Scientist: The target is a DUF5678 domain-containing protein: MTVKEKIERLKREKTTHSTEELDRLGWARYEEIKQELEAKHHGEYVVIEVDSGDYFVGKTAEEAFQQAEKIHPDKAFCLIRVGYKAVHKLKRHDPRICD

The starting antibody Fv, numbered sequentially along each chain, is: VH: DVQLQESGPSLVKPSQTLSLTCSVTGDSLSNLDLSWIRKFPGNRLEYMGFVHYSGNTYYNPSLKSRISITRDTSKNQYYLDLNSVTTEDTATYYCANLFGAYWGQGTLVTVSA VL: DIVLTQSPATLSVTPGNSVSLSCRASQSVSAYLHWYQQKSHESPRLLIKYASFLQSGIPSRFSGSGSGTDFTLSINSVETEDFGMYFCQQSRNLPRTFGGGTKLEIK

Computed backbone of the complex, before any changes:
């Protein structure tokens, strides 16, 4: 990726989401997709990228995050455990992840 | 970077099946919820239907007996089939993710004898 | 189906002035109301998601407000590149539906 291409990607991301915004946007997106996720992936983890609406499911939080980061390396994410309200928090600090 | 591109015929005769392809790059279909949307003359937009990442589909009831959305994950393509078209199906057809962040360029399909 | 009624149908504005576009839903969509821009010969572009959240890459002169049935898109200091069609769209109920659009044009 050229420096120009990296700069243009960063300009697309110039609006920074607060932790509160990531939480609200992530849960609003989850409500739209939860019926399918809960039927097939209860107890698994979903990582949501709130600008694209993309989500990534993994059996562990790390697995879900790695999939999301591969597609969206410079985006922030919301981590949700499928079927649970924020009772299982990610312990690793990452300023791009809400929760 | 996820990109979507429609392809297919620009002219279809009444009573035939309209078939379109959306080619997806930058992510796998297994990670995306993908839709077909059309814009009629006069600027009216309509969600036709979508396919979840899992393969489950939803079709707008106004089209349910005529529409089919399928996909080929090995080609990273998904498809629209609209049966028994009439001139009222003349529109610009878009593929897009369900969330609305990624759109194809759109393709005009005219239904005419 | 949830009907979204946009008003006005056409809005003429001199660049530099501010405008507001209205979207009214036939029943509550909570905050699941989104705004798109479509310029001639382009695909729709997401501007505002979930009533009030600015999509990444969209200029801050765009803002959204409302909940339930009444929603507003505001553009502060309209620029020449802002002219085109604006659509609201709800994701609360299936089928998802669009409003009829507002044309923003130069006065």
């Amino acid at each position: 990726m050229t420096v120009k291409e990296k700069i243009e990607r960063l300009k697309r991301e110039k609006t920074t989401h607060s932790t509160e915004e990531l939480d609200r946007l992530g849960w609003a997106r989850y409500e739209e997709i939860k019926q399918e996720l809960e039927a097939k992936h209860h107890g698994e983890y979903v990582v949501i990228e709130v600008d694209s609406g993309d989500y990534f499911v993994g059996k562990t939080a790390e697995e879900a995050f790695q999939q999301a980061e591969k597609i969206h390396p410079d985006k922030a994410f919301c981590l949700i455990r499928v079927g649970y309200k924020a009772v299982h928090k990610l312990k690793r600090h990452d300023p791009r992840i809400c929760d | 970077d996820v990109q979507l591109q429609e392809s297919g015929p620009s002219l279809v005769k009444p009573s035939q099946t309209l078939s379109l392809t959306c080619s997806v790059t930058g992510d796998s279909l297994s990670n995306l919820d993908l839709s077909w949307i059309r814009k009629f003359p006069g600027n009216r937009l309509e969600y036709m239907g979508f396919v979840h990442y899992s393969g489950n589909t939803y079709y707008n009831p106004s089209l349910k007996s005529r529409i089919s959305i399928t996909r080929d994950t090995s080609k990273n393509q998904y498809y629209l089939d609209l049966n028994s078209v009439t001139t009222e199906d003349t529109a610009t057809y878009y593929c897009a993710n369900l969330f609305g962040a990624y759109w194809g360029q759109g393709t005009l399909v005219t239904v005419s004898a | 189906d949830i009907v979204l009624t946009q008003s006005p149908a056409t809005l003429s504005v001199t660049p530099g002035n501010s405008v507001s576009l209205s979207c009214r839903a036939s029943q509550s969509v909570s905050a699941y109301l989104h705004w798109y821009q479509q310029k001639s010969h382009e695909s729709p572009r997401l501007l505002i998601k979930y009533a009030s959240f600015l999509q990444s890459g969209i200029p801050s002169r765009f803002s959204g407000s409302g909940s339930g049935t009444d929603f507003t898109l505001s553009i502060n200091s309209v620029e020449t590149e802002d002219f085109g069609m604006y659509f609201c769209q709800q994701s609360r109920n299936l089928p998802r539906t669009f409003g009829g659009g507002t044309k923003l044009e130069i006065k």

Colleague: All the structures and binding effects we discuss are predictions, not measurements.

Scientist: The first mutant is VH Asp33Glu + VL Tyr50Thr + VL Phe53Leu. VH Asp33 hydrogen-bonds to target Tyr55, while the two VL rings lie along the target helix that carries Leu25. What happens?

Colleague: It is predicted to diminish binding sharply, so the starting Fv remains the working design. No reliable pose emerges. Losing two rings may strip away helix packing, but no single edit can be blamed.

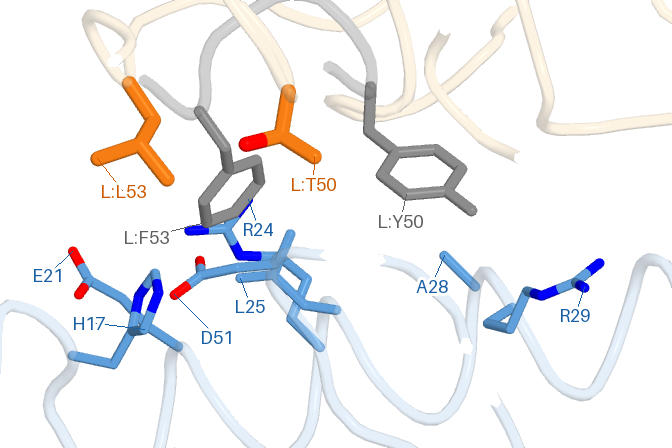
VL Tyr50Thr + VL Phe53Leu near target Glu21, Arg24, Leu25 and Ala28, with old side chains gray, new ones orange and target residues blue. In every panel, a dashed line is a polar contact in that particular model; the text goes by what most predictions agree on, which may be fewer bonds.

Scientist: What about VL Tyr50Val alone? The tyrosine rests against target Leu25, Ala28 and Glu32, and hydrogen-bonds to that glutamate.

Colleague: Predicted binding diminishes greatly, and the pose is uncertain. Valine is hydrophobic, but it has no hydroxyl and is probably too short to span those helix turns.

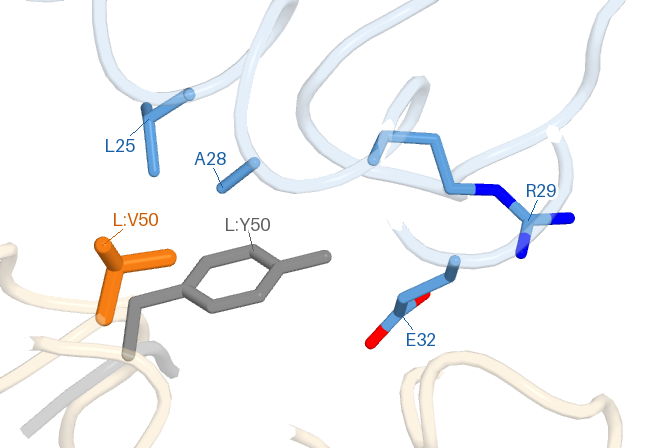
VL Tyr50Val beside target Leu25, Ala28, Arg29 and Glu32.

Scientist: Take VH Phe99Met + VL Tyr50Trp + VL Phe53Met. Besides the two helix-facing rings, this changes a CDR-H3 phenylalanine that touches target Arg29, Ser52 and Gly53.

Colleague: That combination is predicted to diminish binding severely. Without a trustworthy pose, I can only suggest that these sites need particular shapes, which flexible methionines and a bulkier tryptophan may not supply.

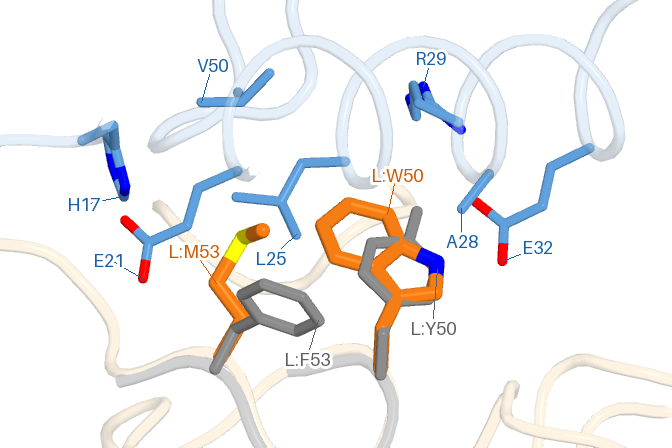
VL Tyr50Trp + VL Phe53Met, overlaid on the earlier pose, near target Glu21, Leu25, Ala28 and Glu32.

Scientist: And VH Asp27Leu? This CDR-H1 aspartate touches target Ile71 and sits close to target Asp54.

Colleague: It is predicted to boost binding, and the mutant becomes the working design. Leucine keeps the Ile71 contact without placing two negative charges together. It probably both relieves repulsion and better suits its hydrophobic neighbor.

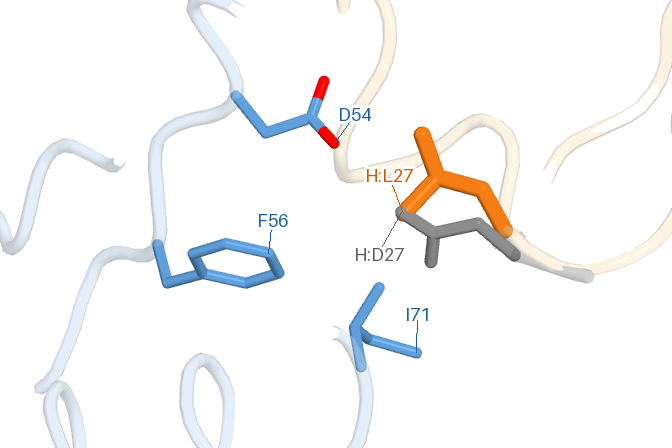
VH Asp27Leu beside target Asp54, Phe56 and Ile71.

Scientist: Next is VH Leu27Asp + VH His52Tyr + VL Arg96Pro. The leucine touches target Ile71, the histidine touches target Glu36, and the arginine lies near the similarly charged target Arg29.

Colleague: Modelled binding diminishes steeply, so VH Leu27 stays. The new contacts are unresolved. Restoring aspartate presumably brings back the repulsion, and proline may distort CDR-L3, but their effects cannot be separated from the tyrosine's.

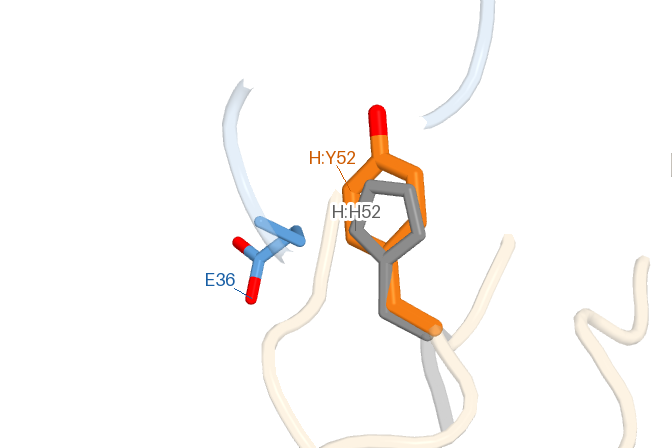
VH His52Tyr, overlaid on the earlier pose, beside target Glu36.

Scientist: How does VH Asn97His fare? The asparagine, in CDR-H3, hydrogen-bonds to the backbone of target Ser52.

Colleague: It is predicted to diminish binding greatly. Yet histidine keeps that bond, adds another to target Asp54 and touches target Gly53. Nearby VH Phe99 shifts off Ser52, so the ring may crowd the loop, but the contacts do not really explain the loss.

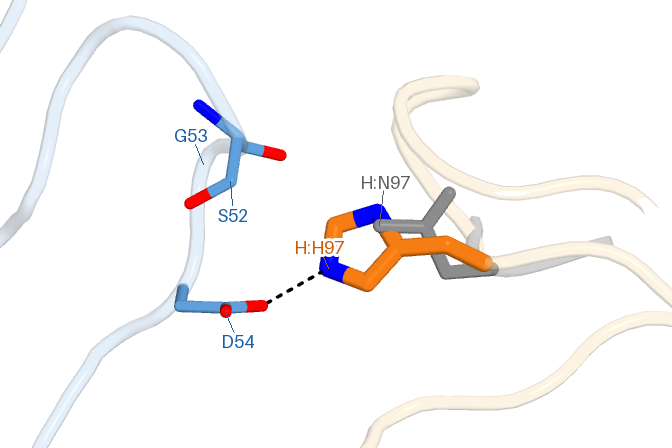
VH Asn97His beside target Ser52, Gly53 and Asp54.

Scientist: Consider VH Asp33Leu. In the working design, this CDR-H1 aspartate forms a salt bridge with target Arg29 and a hydrogen bond with target Tyr55.

Colleague: Here the prediction is sharply diminished binding. Leucine still leans on Tyr55 but makes neither polar interaction, and CDR-H2 rearranges its hydrogen bonds. The position seems to need a polar partner for those target residues.

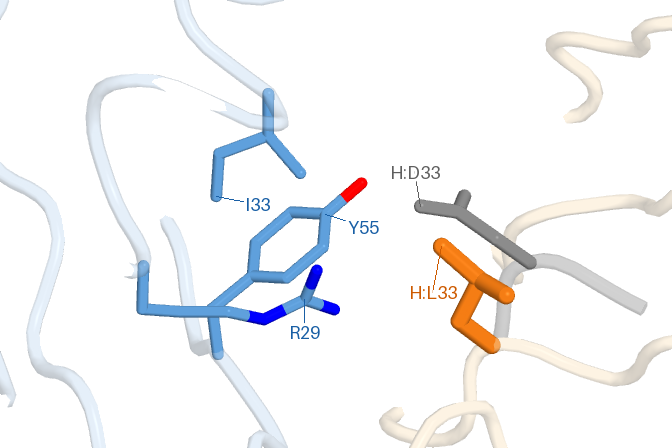
VH Asp33Leu among target Arg29, Ile33 and Tyr55.

Scientist: What of VH Asn31Arg + VH His52Tyr + VH Leu98Tyr? The asparagine touches target Phe56, the histidine touches target Glu36, and the leucine has no consistent target contact.

Colleague: Together they are predicted to boost binding, and all three enter the working design. VH Tyr98 reaches target Arg29, Glu32 and Gly53, hydrogen-bonding to Glu32. VH Tyr52 stays against Glu36, and VH Arg31 only grazes target Tyr55. Meanwhile, VH Tyr53 trades its bond to target His41 for bonds to the strand at target Tyr55 and Val57. The added reach at VH 98 is a plausible cause, though it is not isolated.

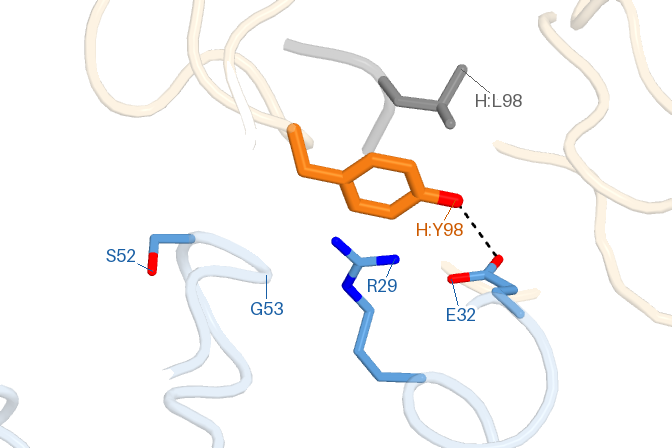
VH Leu98Tyr near target Arg29, Glu32, Ser52 and Gly53.

Scientist: Then comes VH Tyr52Phe + VL Ala31Ile + VL Ser91Arg. The tyrosine meets target Glu36, the alanine has no lasting contact, and the serine hydrogen-bonds to target Glu32.

Colleague: Predicted binding is essentially unchanged, so these edits are not kept. Phenylalanine retains the Glu36 contact, and isoleucine just brushes target Ala28. Arginine forms a salt bridge with Glu32 but also approaches target Arg29, so attraction and repulsion may cancel.

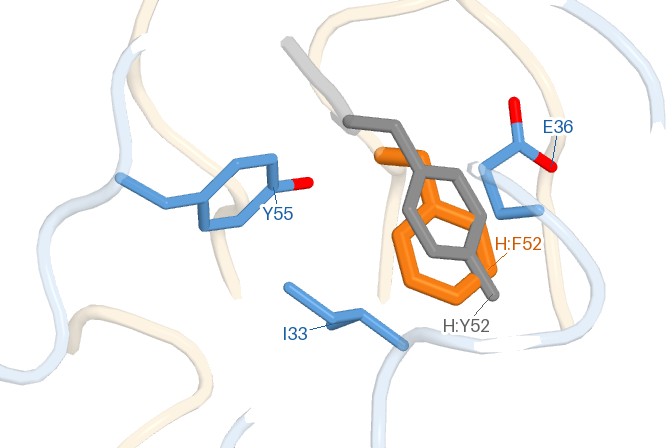
VH Tyr52Phe near target Ile33, Glu36 and Tyr55.

Scientist: How about VH Asp33Asn + VL Phe53Tyr? The aspartate pairs with target Arg29 and touches target Tyr55, while the phenylalanine lies against target Arg24 and Leu25.

Colleague: This pair is predicted to boost binding and joins the working design. Asparagine hydrogen-bonds to Arg29 and still touches Tyr55, suggesting that polarity suffices without charge. The new tyrosine covers target Glu21 and Leu25, where a more polar ring may suit the partly charged surface. Elsewhere, VH Tyr102 gains packing on target Ser52 and Asp54, while VH Tyr98 lets go of target Glu32. Either edit could account for the gain.

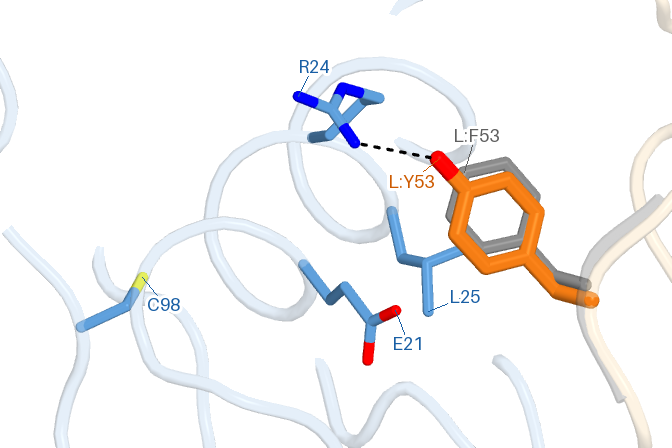
VL Phe53Tyr beside target Glu21, Arg24 and Leu25.

Scientist: What does VH Tyr53Ile do? That CDR-H2 tyrosine lies along target Tyr55, Phe56 and Val57. Its backbone bonds to Tyr55, and its side chain to the Val57 backbone and target Gln67.

Colleague: Binding is predicted to hold steady, and the tyrosine stays. Isoleucine preserves the backbone bond and the packing on Tyr55 and Val57, so those may matter more than the hydroxyl's bonds.

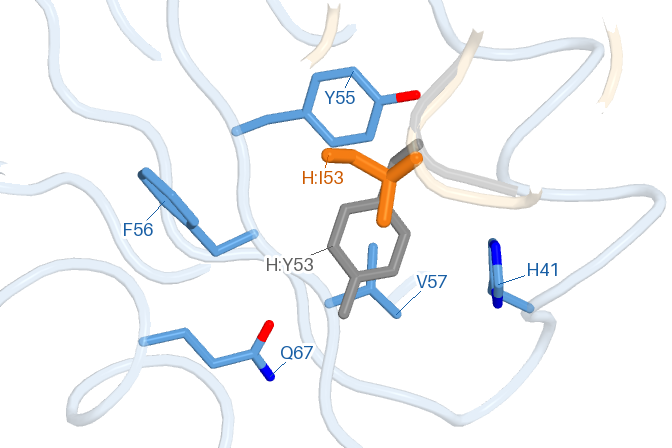
VH Tyr53Ile near target Tyr55, Phe56, Val57 and Gln67.

Scientist: And VL Tyr50Arg? The CDR-L2 tyrosine still spans target Leu25, Ala28 and Glu32, with its hydrogen bond to the glutamate.

Colleague: The edit is predicted to diminish binding drastically, leaving no dependable pose. Arginine could in principle pair with Glu32, but it probably replaces the ring's packing poorly and brings positive charge near target Arg29.

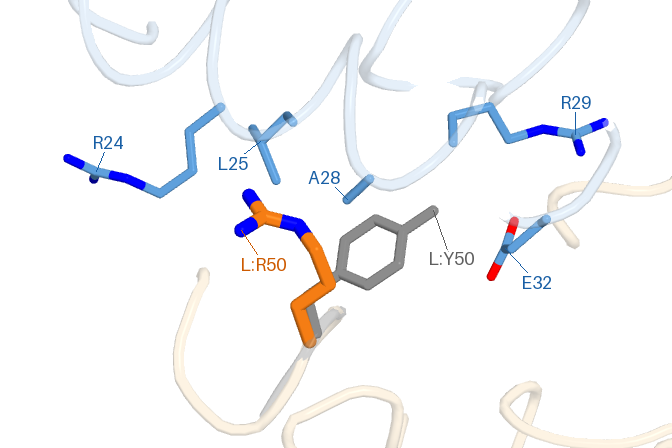
VL Tyr50Arg, overlaid on the earlier pose, near target Leu25, Ala28, Arg29 and Glu32.

Scientist: Take VH Leu27Ile + VH Tyr102Thr. The leucine touches target Ile71. The tyrosine rests on target Ser52 and Asp54, hydrogen-bonding to the latter.

Colleague: Computed binding hardly moves, and neither edit is adopted. Isoleucine keeps the Ile71 contact, while threonine makes no stable contact. VH Tyr98 regains its bond to target Glu32, which may compensate.

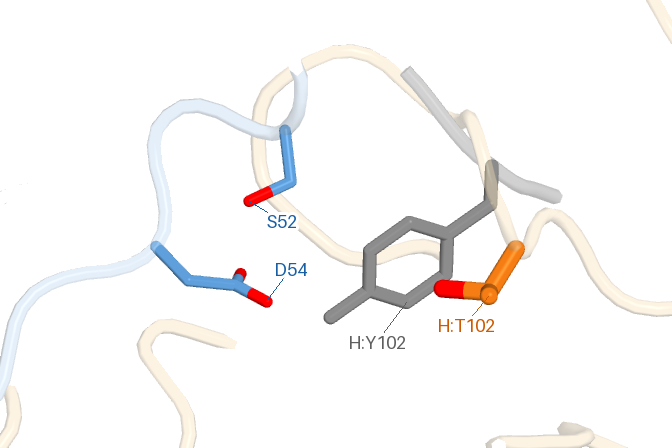
VH Tyr102Thr near target Ser52 and Asp54.

Scientist: What about VL Tyr32Phe? This CDR-L1 ring sits against target Ala28, Glu31 and Glu32.

Colleague: No real change in binding is predicted, so the working design stands. Phenylalanine touches the same residues, which suggests that the ring does the work and the hydroxyl adds little.

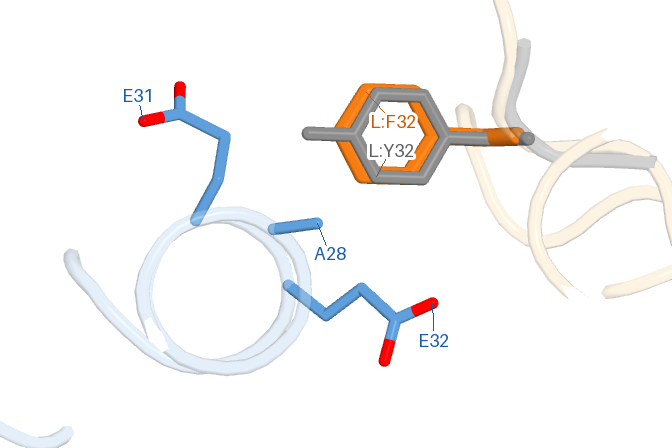
VL Tyr32Phe beside target Ala28, Glu31 and Glu32.

Scientist: Consider VH Ser54His + VH Asn97Ser + VL Ser56Arg. All three old residues make hydrogen bonds: VH Ser54 to target Glu36, VH Asn97 to target Ser52 and Asp54, and VL Ser56 to target Asp51.

Colleague: Binding is predicted to diminish greatly. Histidine loses the Glu36 bond and merely skims target His41, while the shorter VH Ser97 has no steady partner. Arginine forms a salt bridge with Asp51 but lies near target Lys75. The lost bonds and added repulsion may outweigh that bridge, though each edit's share is unknown.

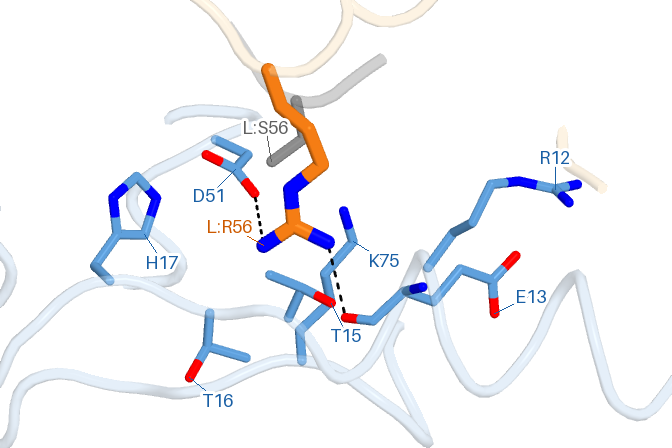
VL Ser56Arg near target His17, Asp51 and Lys75.

Scientist: How does VH Phe99Lys fare? The ring currently rests on target Ser52 and Gly53.

Colleague: Lysine is predicted to diminish binding severely, and no convincing pose is found. It probably sacrifices a flat packing surface while putting a charge into the interface near target Arg29.

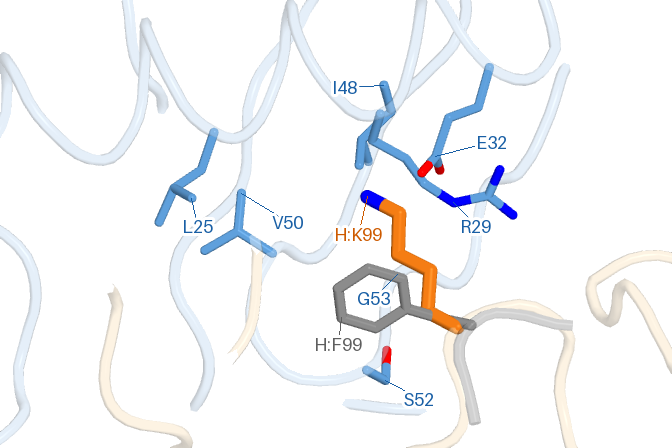
VH Phe99Lys, overlaid on the earlier pose, among target Arg29, Glu32, Ser52 and Gly53.

Scientist: And VH Ala101Thr, where the CDR-H3 alanine touches target Ser52?

Colleague: Expected binding stays about level, and alanine is retained. Threonine makes the same contact, so there seems to be room for a slightly larger residue but little to gain.

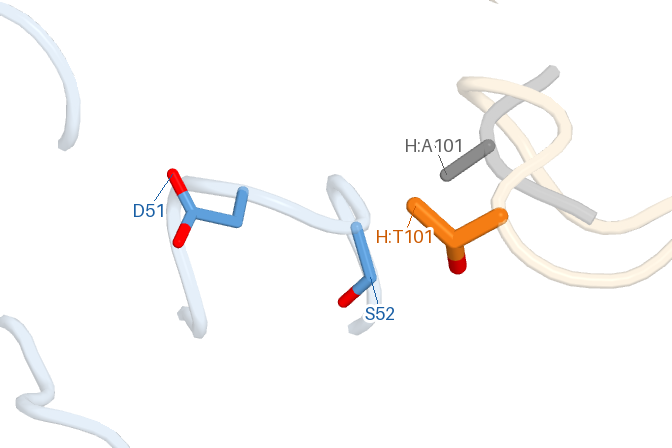
VH Ala101Thr beside target Asp51 and Ser52.

Scientist: What of VL Lys49Gln + VL Gln55Tyr? The framework lysine touches target Leu25, bonds to the backbone of target Val50 and forms a salt bridge with target Asp51. VL Gln55 bonds to the Asp51 backbone.

Colleague: These edits are predicted to diminish binding sharply and are dropped. VL Gln49 makes only glancing contacts, and VL Tyr55 leans on Asp51 without the hydrogen bond. Losing this polar network is the likely cause, though neither edit is assessed alone.

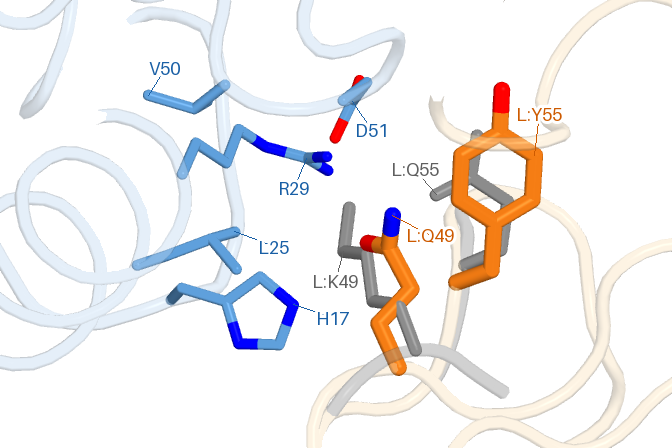
VL Lys49Gln + VL Gln55Tyr near target Leu25, Arg29, Val50 and Asp51.

Scientist: Which design is best overall?

Colleague: The one carrying VH Asp27Leu + VH Asn31Arg + VH Asp33Asn + VH His52Tyr + VH Leu98Tyr + VL Phe53Tyr. Its interface is confidently modelled, and the edits together are predicted to boost binding greatly over the start. Its sequence is: VH: DVQLQESGPSLVKPSQTLSLTCSVTGLSLSRLNLSWIRKFPGNRLEYMGFVYYSGNTYYNPSLKSRISITRDTSKNQYYLDLNSVTTEDTATYYCANYFGAYWGQGTLVTVSA VL: DIVLTQSPATLSVTPGNSVSLSCRASQSVSAYLHWYQQKSHESPRLLIKYASYLQSGIPSRFSGSGSGTDFTLSINSVETEDFGMYFCQQSRNLPRTFGGGTKLEIK

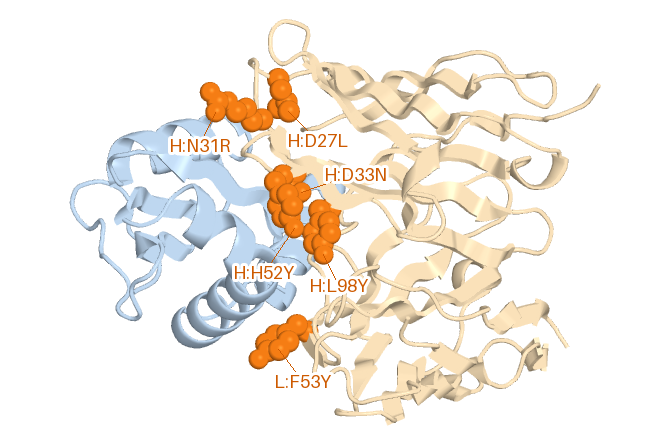
The whole final complex, with the target pale blue, the binder pale orange and side chains that differ from the start as orange spheres.

Scientist: So what does this target want from a binder?

Colleague: The predictions favor aromatic rings along the target helix from Glu21 to Glu32: tyrosine at VL 50 above all, with rings at VL 32 and VL 53. For the target stretch from Val50 to Asp54, they favor the packing of VH Phe99 and the polar contacts of VH Asn97 and, judged as a pair, VL Lys49 and VL Gln55.

They also favor leucine or isoleucine at VH 27 against target Ile71, and asparagine or aspartate at VH 33 to meet target Arg29. VH Tyr98 belongs to a favored combination, while VH 53, 101 and 102 tolerate some change.

They argue against an acid at VH 27 near target Asp54, leucine at VH 33, histidine at VH 97, and positive charges in place of the rings at VL 50 and VH 99. An extra hydrogen bond or salt bridge does not by itself ensure a predicted boost, so check the neighboring charges and the contacts being given up.